# Mutating a nanobody against rubrerythrin

The target is rubrerythrin from Thermasporomyces composti: MTVLGLSGLAGPGLAGCTTSSPDATPATKRPAAPVTTPPPPPPDPDLPVLSAAVESERHLLSLYTAALERLPDLRDDLEEFVRRHEEHLAALTALVGPEVDATAAGLATTAPSTTPPSRSETLAALVAAEKAAVTDRDKDLRAVQGADHARLLAVIGACEATHVVALDELVEKL

The starting nanobody, numbered sequentially like the target: DVQLVESGGGLVQPGGSLRLSCAASESYFGPYMMAWYRQGPGEQRELVAVITSSGTTNYADSVKGRFTISRDNAKNMVYLLMSNLRPEDTAVYYCNRYIPGPWGQGTQVTVSS

Structure prediction before any mutation:
Amino acid sequence: MTVLGLSGLAGPGLAGCTTSSPDATPATKRPAAPVTTPPPPPPDPDLPVLSAAVESERHLLSLYTAALERLPDLRDDLEEFVRRHEEHLAALTALVGPEVDATAAGLATTAPSTTPPSRSETLAALVAAEKAAVTDRDKDLRAVQGADHARLLAVIGACEATHVVALDELVEKL
Amino acid sequence: DVQLVESGGGLVQPGGSLRLSCAASESYFGPYMMAWYRQGPGEQRELVAVITSSGTTNYADSVKGRFTISRDNAKNMVYLLMSNLRPEDTAVYYCNRYIPGPWGQGTQVTVSS
């Protein structure tokens, strides 16, 4: 029996709108409408996935930064990949907020190595990282509930896949 | 090696404005996303604003609408225009790449009534 009303979920309401109405023609001054703040919306269930994607993009940028510090002659070859990862990160951090991103305790930094990698090892590490990112973006887009979030993750993954191809071509040219 | 230098800090009244500047070496500035961080007394360093090499920006919620980050790629400069300053904005402000390298000395901003 089915007394459990399935009354529609009360989502976060529209209540709490601030209104001002200055147009009282003949009357005494009306007080401003009371301001009711709506309750905070529930946490977006996609935020953990999006935050992990932020960390993935930060990791990729850290690898490119290390590569360019070791091999500055690759700047012209790699800078477009850096720009694309920057735009990925900016799009993701617009959704999760840069404060989440700034917890320095989790930020991967390359420890100074006693044995610097060769050029080919450096490029191979970039390729491997881009391939892993493609796999992770595919998992991420299947895990998120928001269609716009899935779309963004899919575009990022496609871009990362083009980086794999482009980096492989760069390796063969060098 | 000095790779970046922050400047433009000072003492300002609540509601005031300051413009911070960051001069970076070419190799440190590069194609990189740049950022401003701050560290208040007894606090951890926190990210304030970021800007991509193409000019896309994001801000911490605490400063959104009051602070504006910008960059001049030809001069290897990053700026932070701070408006409507509050006492809680008091901190040492640091510029760095978004993926940080060695930190500079920072520039002190003090907002005091």

All structures and binding outcomes here come from computation, not from experiment.

## 1. T57A+P100D

Is T57A+P100D worth making in the binder?

Prediction: Probably, yes; a gain in binding is expected. The starting nanobody has no reliable placement on the target, whereas this mutant does. Its new side chains do not explain why: A57 in CDR2 makes no lasting contact, and D100 in CDR3 sits near the target's E69, another negative charge. Both mutations enter the parent sequence, on which the next mutant is built.

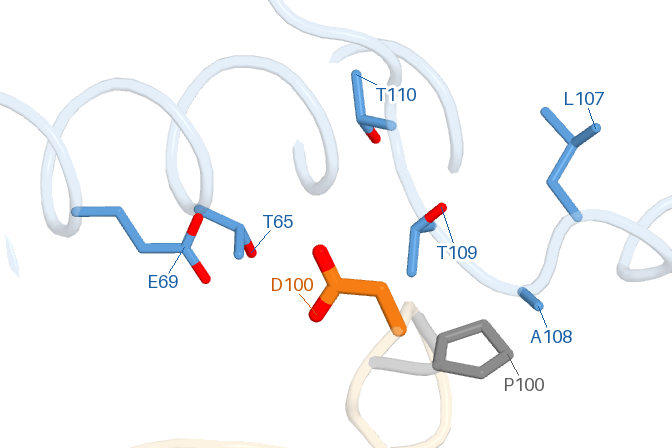
P100D near target T65, E69 and A108, with the old side chain gray, the new one orange and target residues blue. Dashes in these pictures mark polar contacts in a single prediction; the text follows the consensus of the predictions, so the two can differ.

## 2. Y32Q+I99L

What does Y32Q+I99L do to the binder's affinity?

Prediction: It lowers the computed affinity sharply, and no dependable binding mode remains. In the parent sequence, Y32 in CDR1 rests on target L68, and I99 in CDR3 lies against target R58, L61 and S62. Glutamine removes an aromatic ring and leucine branches differently from isoleucine, so either could spoil the fit. Neither is kept.

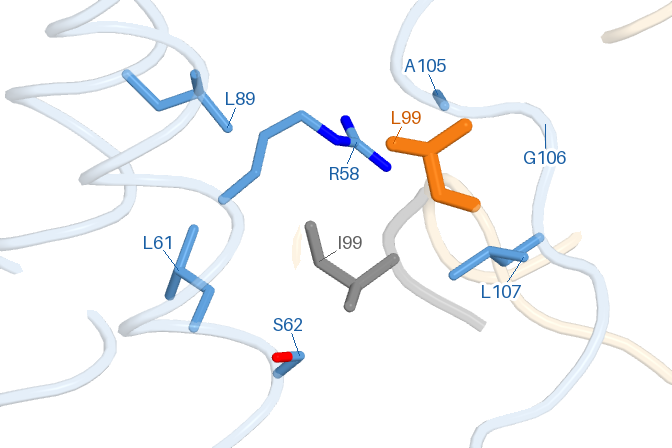
I99L overlaid on the parent's pose, beside target R58, L61 and S62.

## 3. S27E+T56K

Does S27E+T56K strengthen or weaken the complex?

Prediction: It greatly weakens the modelled complex and is dropped. Binder S27 in CDR1 only grazes target R75, while T56 in CDR2 hydrogen-bonds to target E87. The new charges look complementary to those neighbours, yet the mutant cannot be placed reliably. Opposite charges may be of little use without suitable reach and geometry.

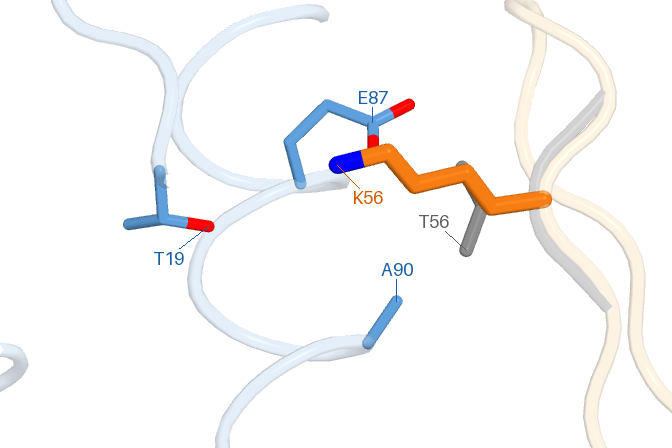
T56K overlaid on the parent's pose, near target E87 and A90.

## 4. T52S+I99F

Does T52S+I99F damage the interface?

Prediction: Yes, binding is expected to suffer badly. Binder T52 in CDR2 sits against target E86 and E87 and hydrogen-bonds to E87. Serine keeps the hydroxyl but loses a methyl group, and phenylalanine may be too bulky for binder position 99. With the mutant's position uncertain, neither can be singled out, and the parent sequence stands.

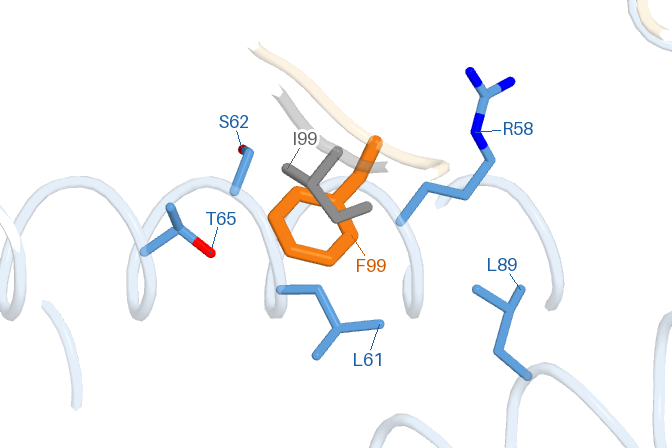
I99F with target R58, L61, S62 and T65.

## 5. T52L+I99M

Does T52L+I99M represent an improvement in binding?

Prediction: No, a large regression is computed, with no well-defined complex. Leucine cannot supply the hydrogen bond from binder T52 to target E87. Methionine keeps binder position 99 hydrophobic, but its flexible chain may fit against target L61 less snugly than isoleucine. Both are discarded.

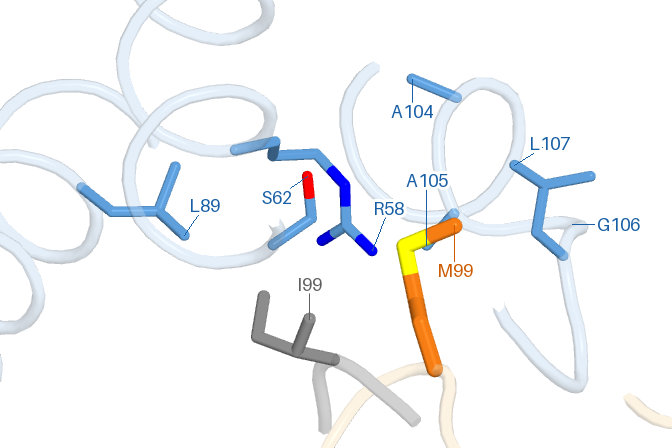
I99M overlaid on the parent's pose, among target R58, S62 and L89.

## 6. P31N+Y98F

Is P31N+Y98F a worthwhile change?

Prediction: Probably not; binding is predicted to fall steeply. In the parent sequence, P31 in CDR1 touches target E79, and Y98 in CDR3 leans on target L89. Asparagine may loosen a loop that proline stiffens, while phenylalanine lacks tyrosine's hydroxyl. The mutant yields no trustworthy arrangement to show which matters, and it is set aside.

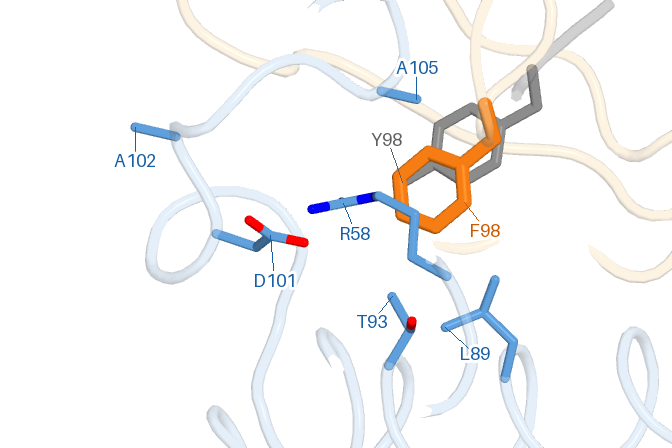
Y98F with target L89, T93 and D101.

## 7. Y32N+T56L

How does Y32N+T56L affect affinity for the target?

Prediction: Modelled affinity drops a long way, and the binder's placement becomes unclear. Asparagine removes the binder ring that covers target L68, and leucine removes the hydroxyl that bonds to target E87. Either loss could contribute. The parent sequence is unchanged.

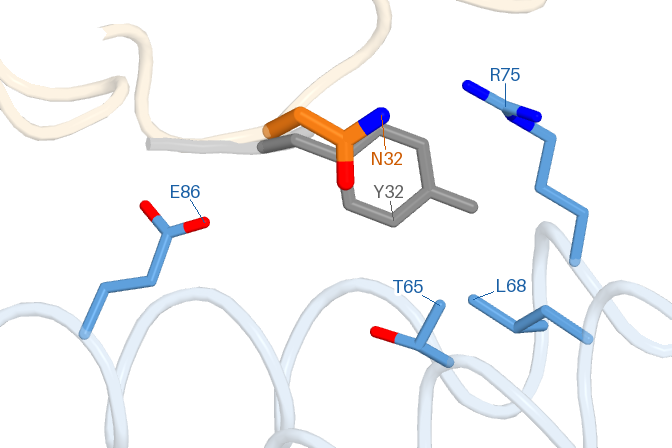
Y32N overlaid on the parent's pose, near target T65 and L68.

## 8. N58R+I99Y

Is the complex stronger or weaker with N58R+I99Y?

Prediction: It is computed to be much weaker, with no settled binding mode. Binder N58 in CDR2 hydrogen-bonds to the backbone of target A90 and touches A94, where a long arginine may not fit. Tyrosine likewise may crowd the helix surface that binder I99 occupies. Neither mutation carries forward.

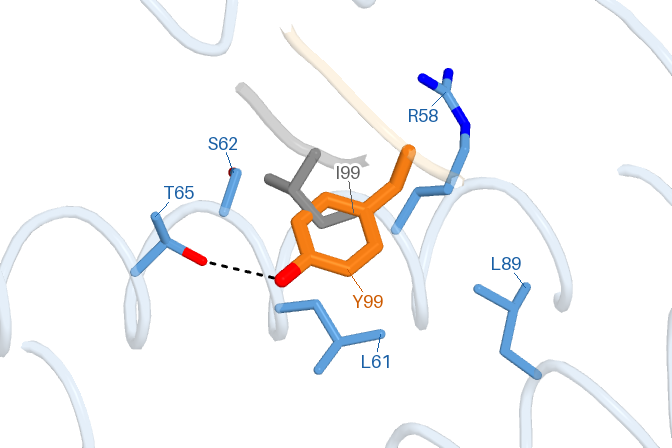
I99Y with target R58, L61 and S62.

## 9. R97T+D100P

Would R97T+D100P harm the interface?

Prediction: Yes, a severe loss of binding is expected, so the parent sequence stays. Threonine cannot form the salt bridge between R97 in CDR3 and target E69. D100P removes a like charge near E69 but restores the starting proline, which may constrain the loop unfavorably. The mutant has no reliable placement, and the two effects cannot be separated.

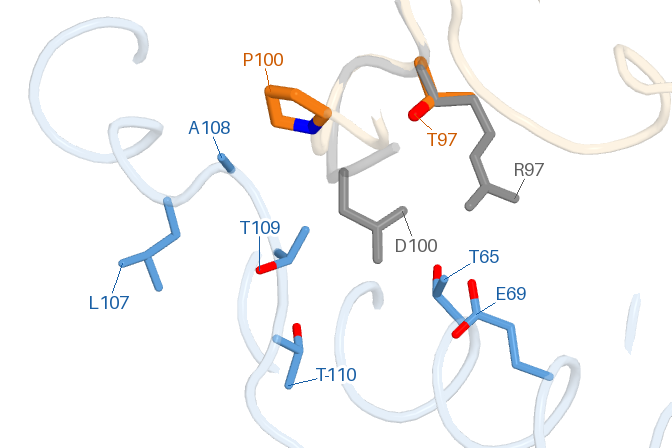
R97T+D100P overlaid on the parent's pose, near target T65 and E69.

## 10. S53E+R97W

Is S53E+R97W an improvement in binding?

Prediction: No, it is a major predicted setback and is rejected. Binder S53 in CDR2 hydrogen-bonds to target E86 through both backbone and side chain, so glutamate there probably meets repulsion. Tryptophan also takes away the binder's positive charge opposite target E69. No credible complex emerges.

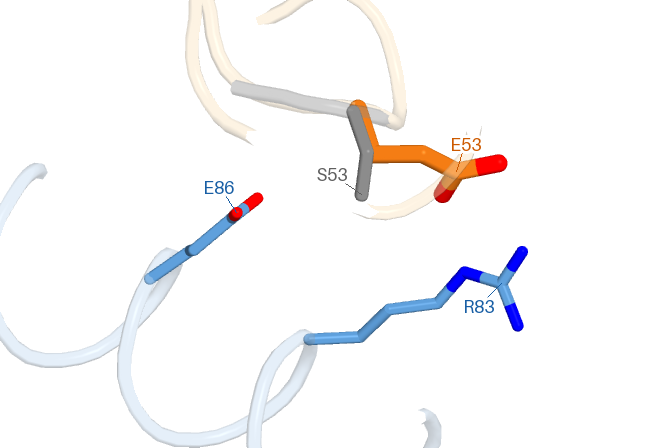
S53E overlaid on the parent's pose, beside target R83 and E86.

## 11. P31S+Y32F

Is it worth introducing P31S+Y32F?

Prediction: Probably, yes; binding is predicted to improve. Binder position 31 trades proline's contact with target E79 for a serine hydrogen bond to target R75. Binder F32 retains the contact with target L68 and adds T65, suggesting that a ring without a hydroxyl suits this patch. Either mutation could supply the gain, and both join the parent sequence.

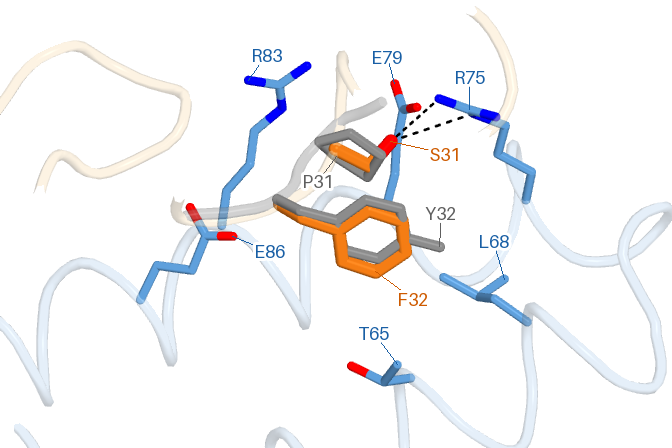
P31S+Y32F with target T65, L68, R75 and E79.

## 12. G30R+T56I

What does G30R+T56I do to affinity?

Prediction: Nothing meaningful; computed affinity holds about steady. In CDR1, G30 only brushes target R75, whereas R30 lies against it despite their like charges and forms salt bridges with target D76 and E79. Binder S31 also gains a hydrogen bond to E79.

In CDR2, I56 loses threonine's hydrogen bond to target E87 and most of its contact with A90. Binder T52 lets go of E87, and binder N58 of target A94. Gains in one loop may cancel losses in the other, and the parent sequence is retained.

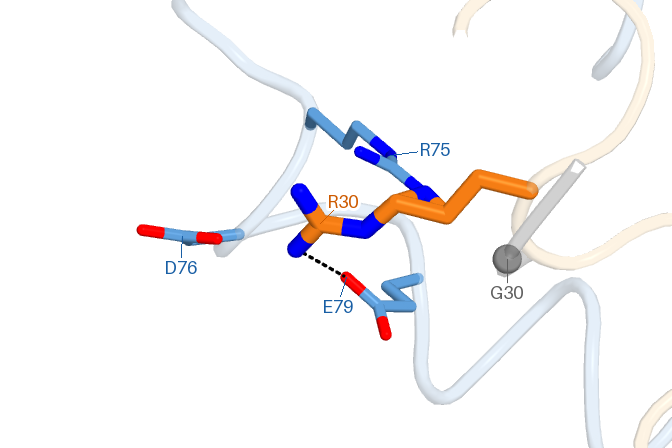
G30R with target R75, D76 and E79.

## 13. S27I+F32Y

Does S27I+F32Y tighten or loosen the complex?

Prediction: It loosens the modelled complex and is not kept. Binder S27 has a backbone hydrogen bond to target R75 in the current parent, but I27 makes no stable contact. Binder F32 sits firmly on target T65 and L68, while Y32 merely skims T65, E69 and E86. Binder T52 and T56 also lose their hydrogen bonds to target E87, which suggests that changes in CDR1 can shift CDR2.

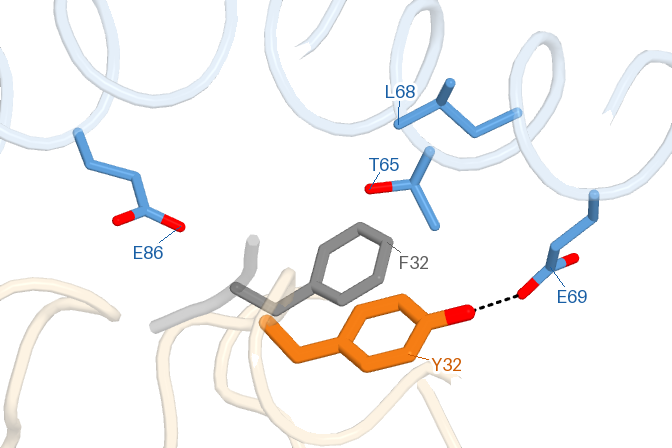
F32Y with target T65, L68, E69 and E86.

## 14. S31P+N58I

Does S31P+N58I damage the interface?

Prediction: No, binding is expected to benefit greatly. Binder N58 hydrogen-bonds to target T93 and the A90 backbone and touches A94; I58 instead nestles against target A90, T93 and P98. That largely nonpolar patch plausibly prefers a hydrophobic partner. The restored binder P31 gives up serine's hydrogen bond to target R75 and presses against R75 and E79. The credit cannot be divided, and this mutant becomes the parent sequence.

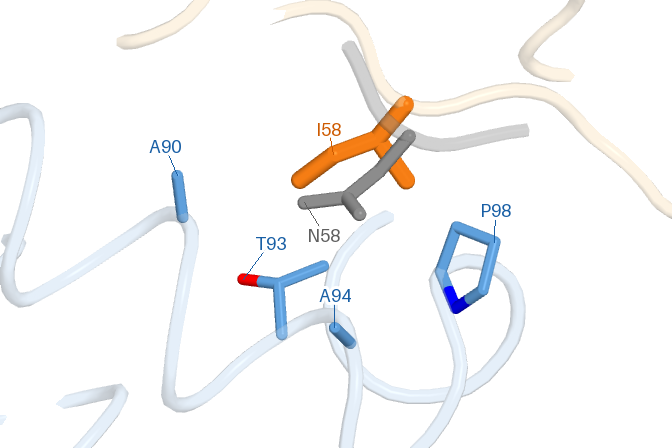
N58I with target A90, T93, A94 and P98.

## 15. P31F+Y98F

Does P31F+Y98F improve binding to the target?

Prediction: No, predicted binding is far poorer, and the parent sequence stands. Binder F98 still meets target L89 and adds packing and a backbone hydrogen bond with target R58, but it loses tyrosine's hydrogen bond to target D101. Binder F31 touches the same residues as proline. Nearby, binder F32 leaves target L68, while binder M33 gains contact with target A90. The missing hydroxyl, a disturbed CDR1, or both may be responsible.

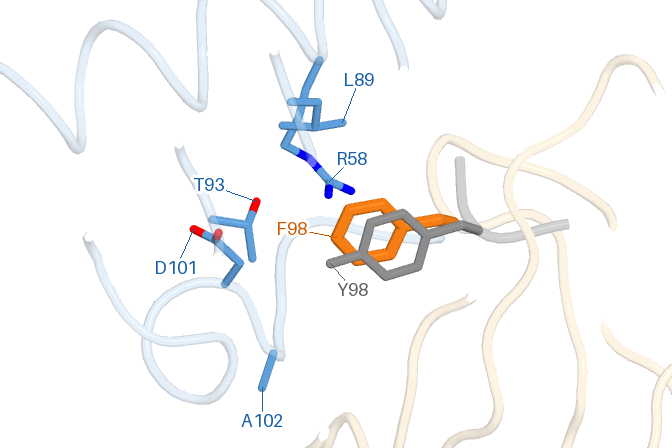
Y98F with target R58, L89 and D101.

## 16. M33L+Y98K

Would M33L+Y98K be worth adopting?

Prediction: Probably not; a large drop in binding is predicted, leaving no convincing placement. M33 in CDR1 lies against target E86 and L89 and makes a backbone hydrogen bond to E86, and the shorter, branched leucine may fit less well. Lysine could in principle pair with target D101, but it sacrifices the binder ring resting on L89. Neither is adopted.

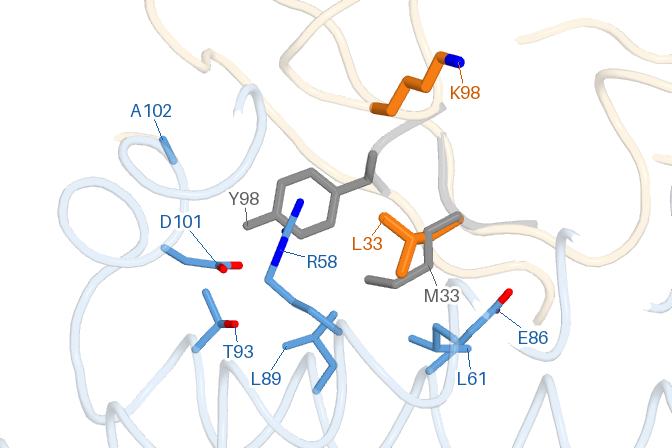
M33L+Y98K overlaid on the parent's pose, near target E86, L89 and D101.

## 17. G30K+I99F

What happens to affinity with G30K+I99F?

Prediction: Computed affinity falls heavily, so the parent sequence remains. Binder K30 makes a backbone hydrogen bond to target R75, which glycine hardly reaches. Binder F99 keeps target R58 and L61 but loses S62. Elsewhere, binder P31 exchanges target R75 for V82, and binder T52 loses its packing with target E86 and its hydrogen bond to E87. The larger ring may nudge the binder out of position, although K30 could contribute.

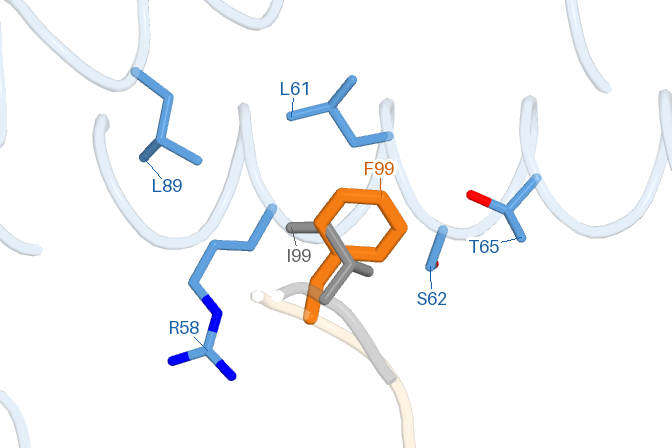
I99F beside target R58, L61, S62 and L89.

## The best design and what the target favors

Mutant 14 is the best overall, with far better predicted binding than the start and a well-defined modelled interface. Its net mutations are Y32F+T57A+N58I+P100D.

Its sequence is: DVQLVESGGGLVQPGGSLRLSCAASESYFGPFMMAWYRQGPGEQRELVAVITSSGTAIYADSVKGRFTISRDNAKNMVYLLMSNLRPEDTAVYYCNRYIDGPWGQGTQVTVSS

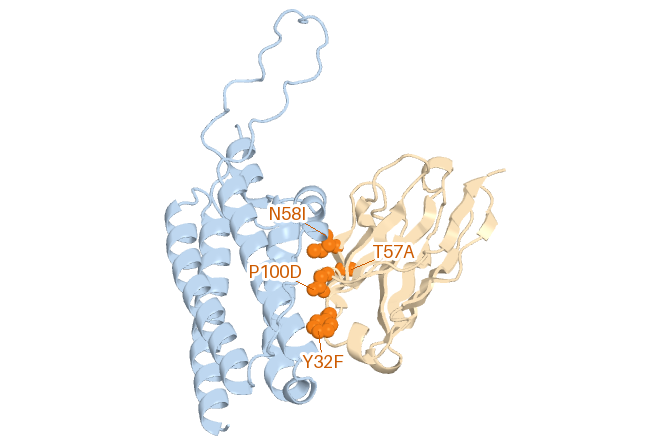
The whole final complex, with the target pale blue, the binder pale orange and side chains that differ from the start as orange spheres.

Because mutations come in pairs, preferences at single positions are inferences. The predictions favor closely fitting hydrophobic side chains on the target's helices: binder F32 on T65 and L68, M33 on E86 and L89, I58 on A90, T93 and P98, and I99 on R58, L61 and S62. Binder P31 adds contact with target R75 and E79, though serine also appears there in an improved mutant.

They also favor polar partners for the target's acidic residues. Small hydroxyl side chains at binder positions 52, 53 and 56 bond to target E86 and E87, and binder R97 pairs with target E69. Binder Y98 offers a ring to target L89 and a hydroxyl to D101.

The predictions disfavor every tested mutant that replaces binder M33, T52, S53, R97, Y98 or I99, even with a similar residue. They also argue against losing the ring at binder position 32, adding one at 99, placing an acid opposite target E86, or counting on a new charge simply because its opposite lies nearby.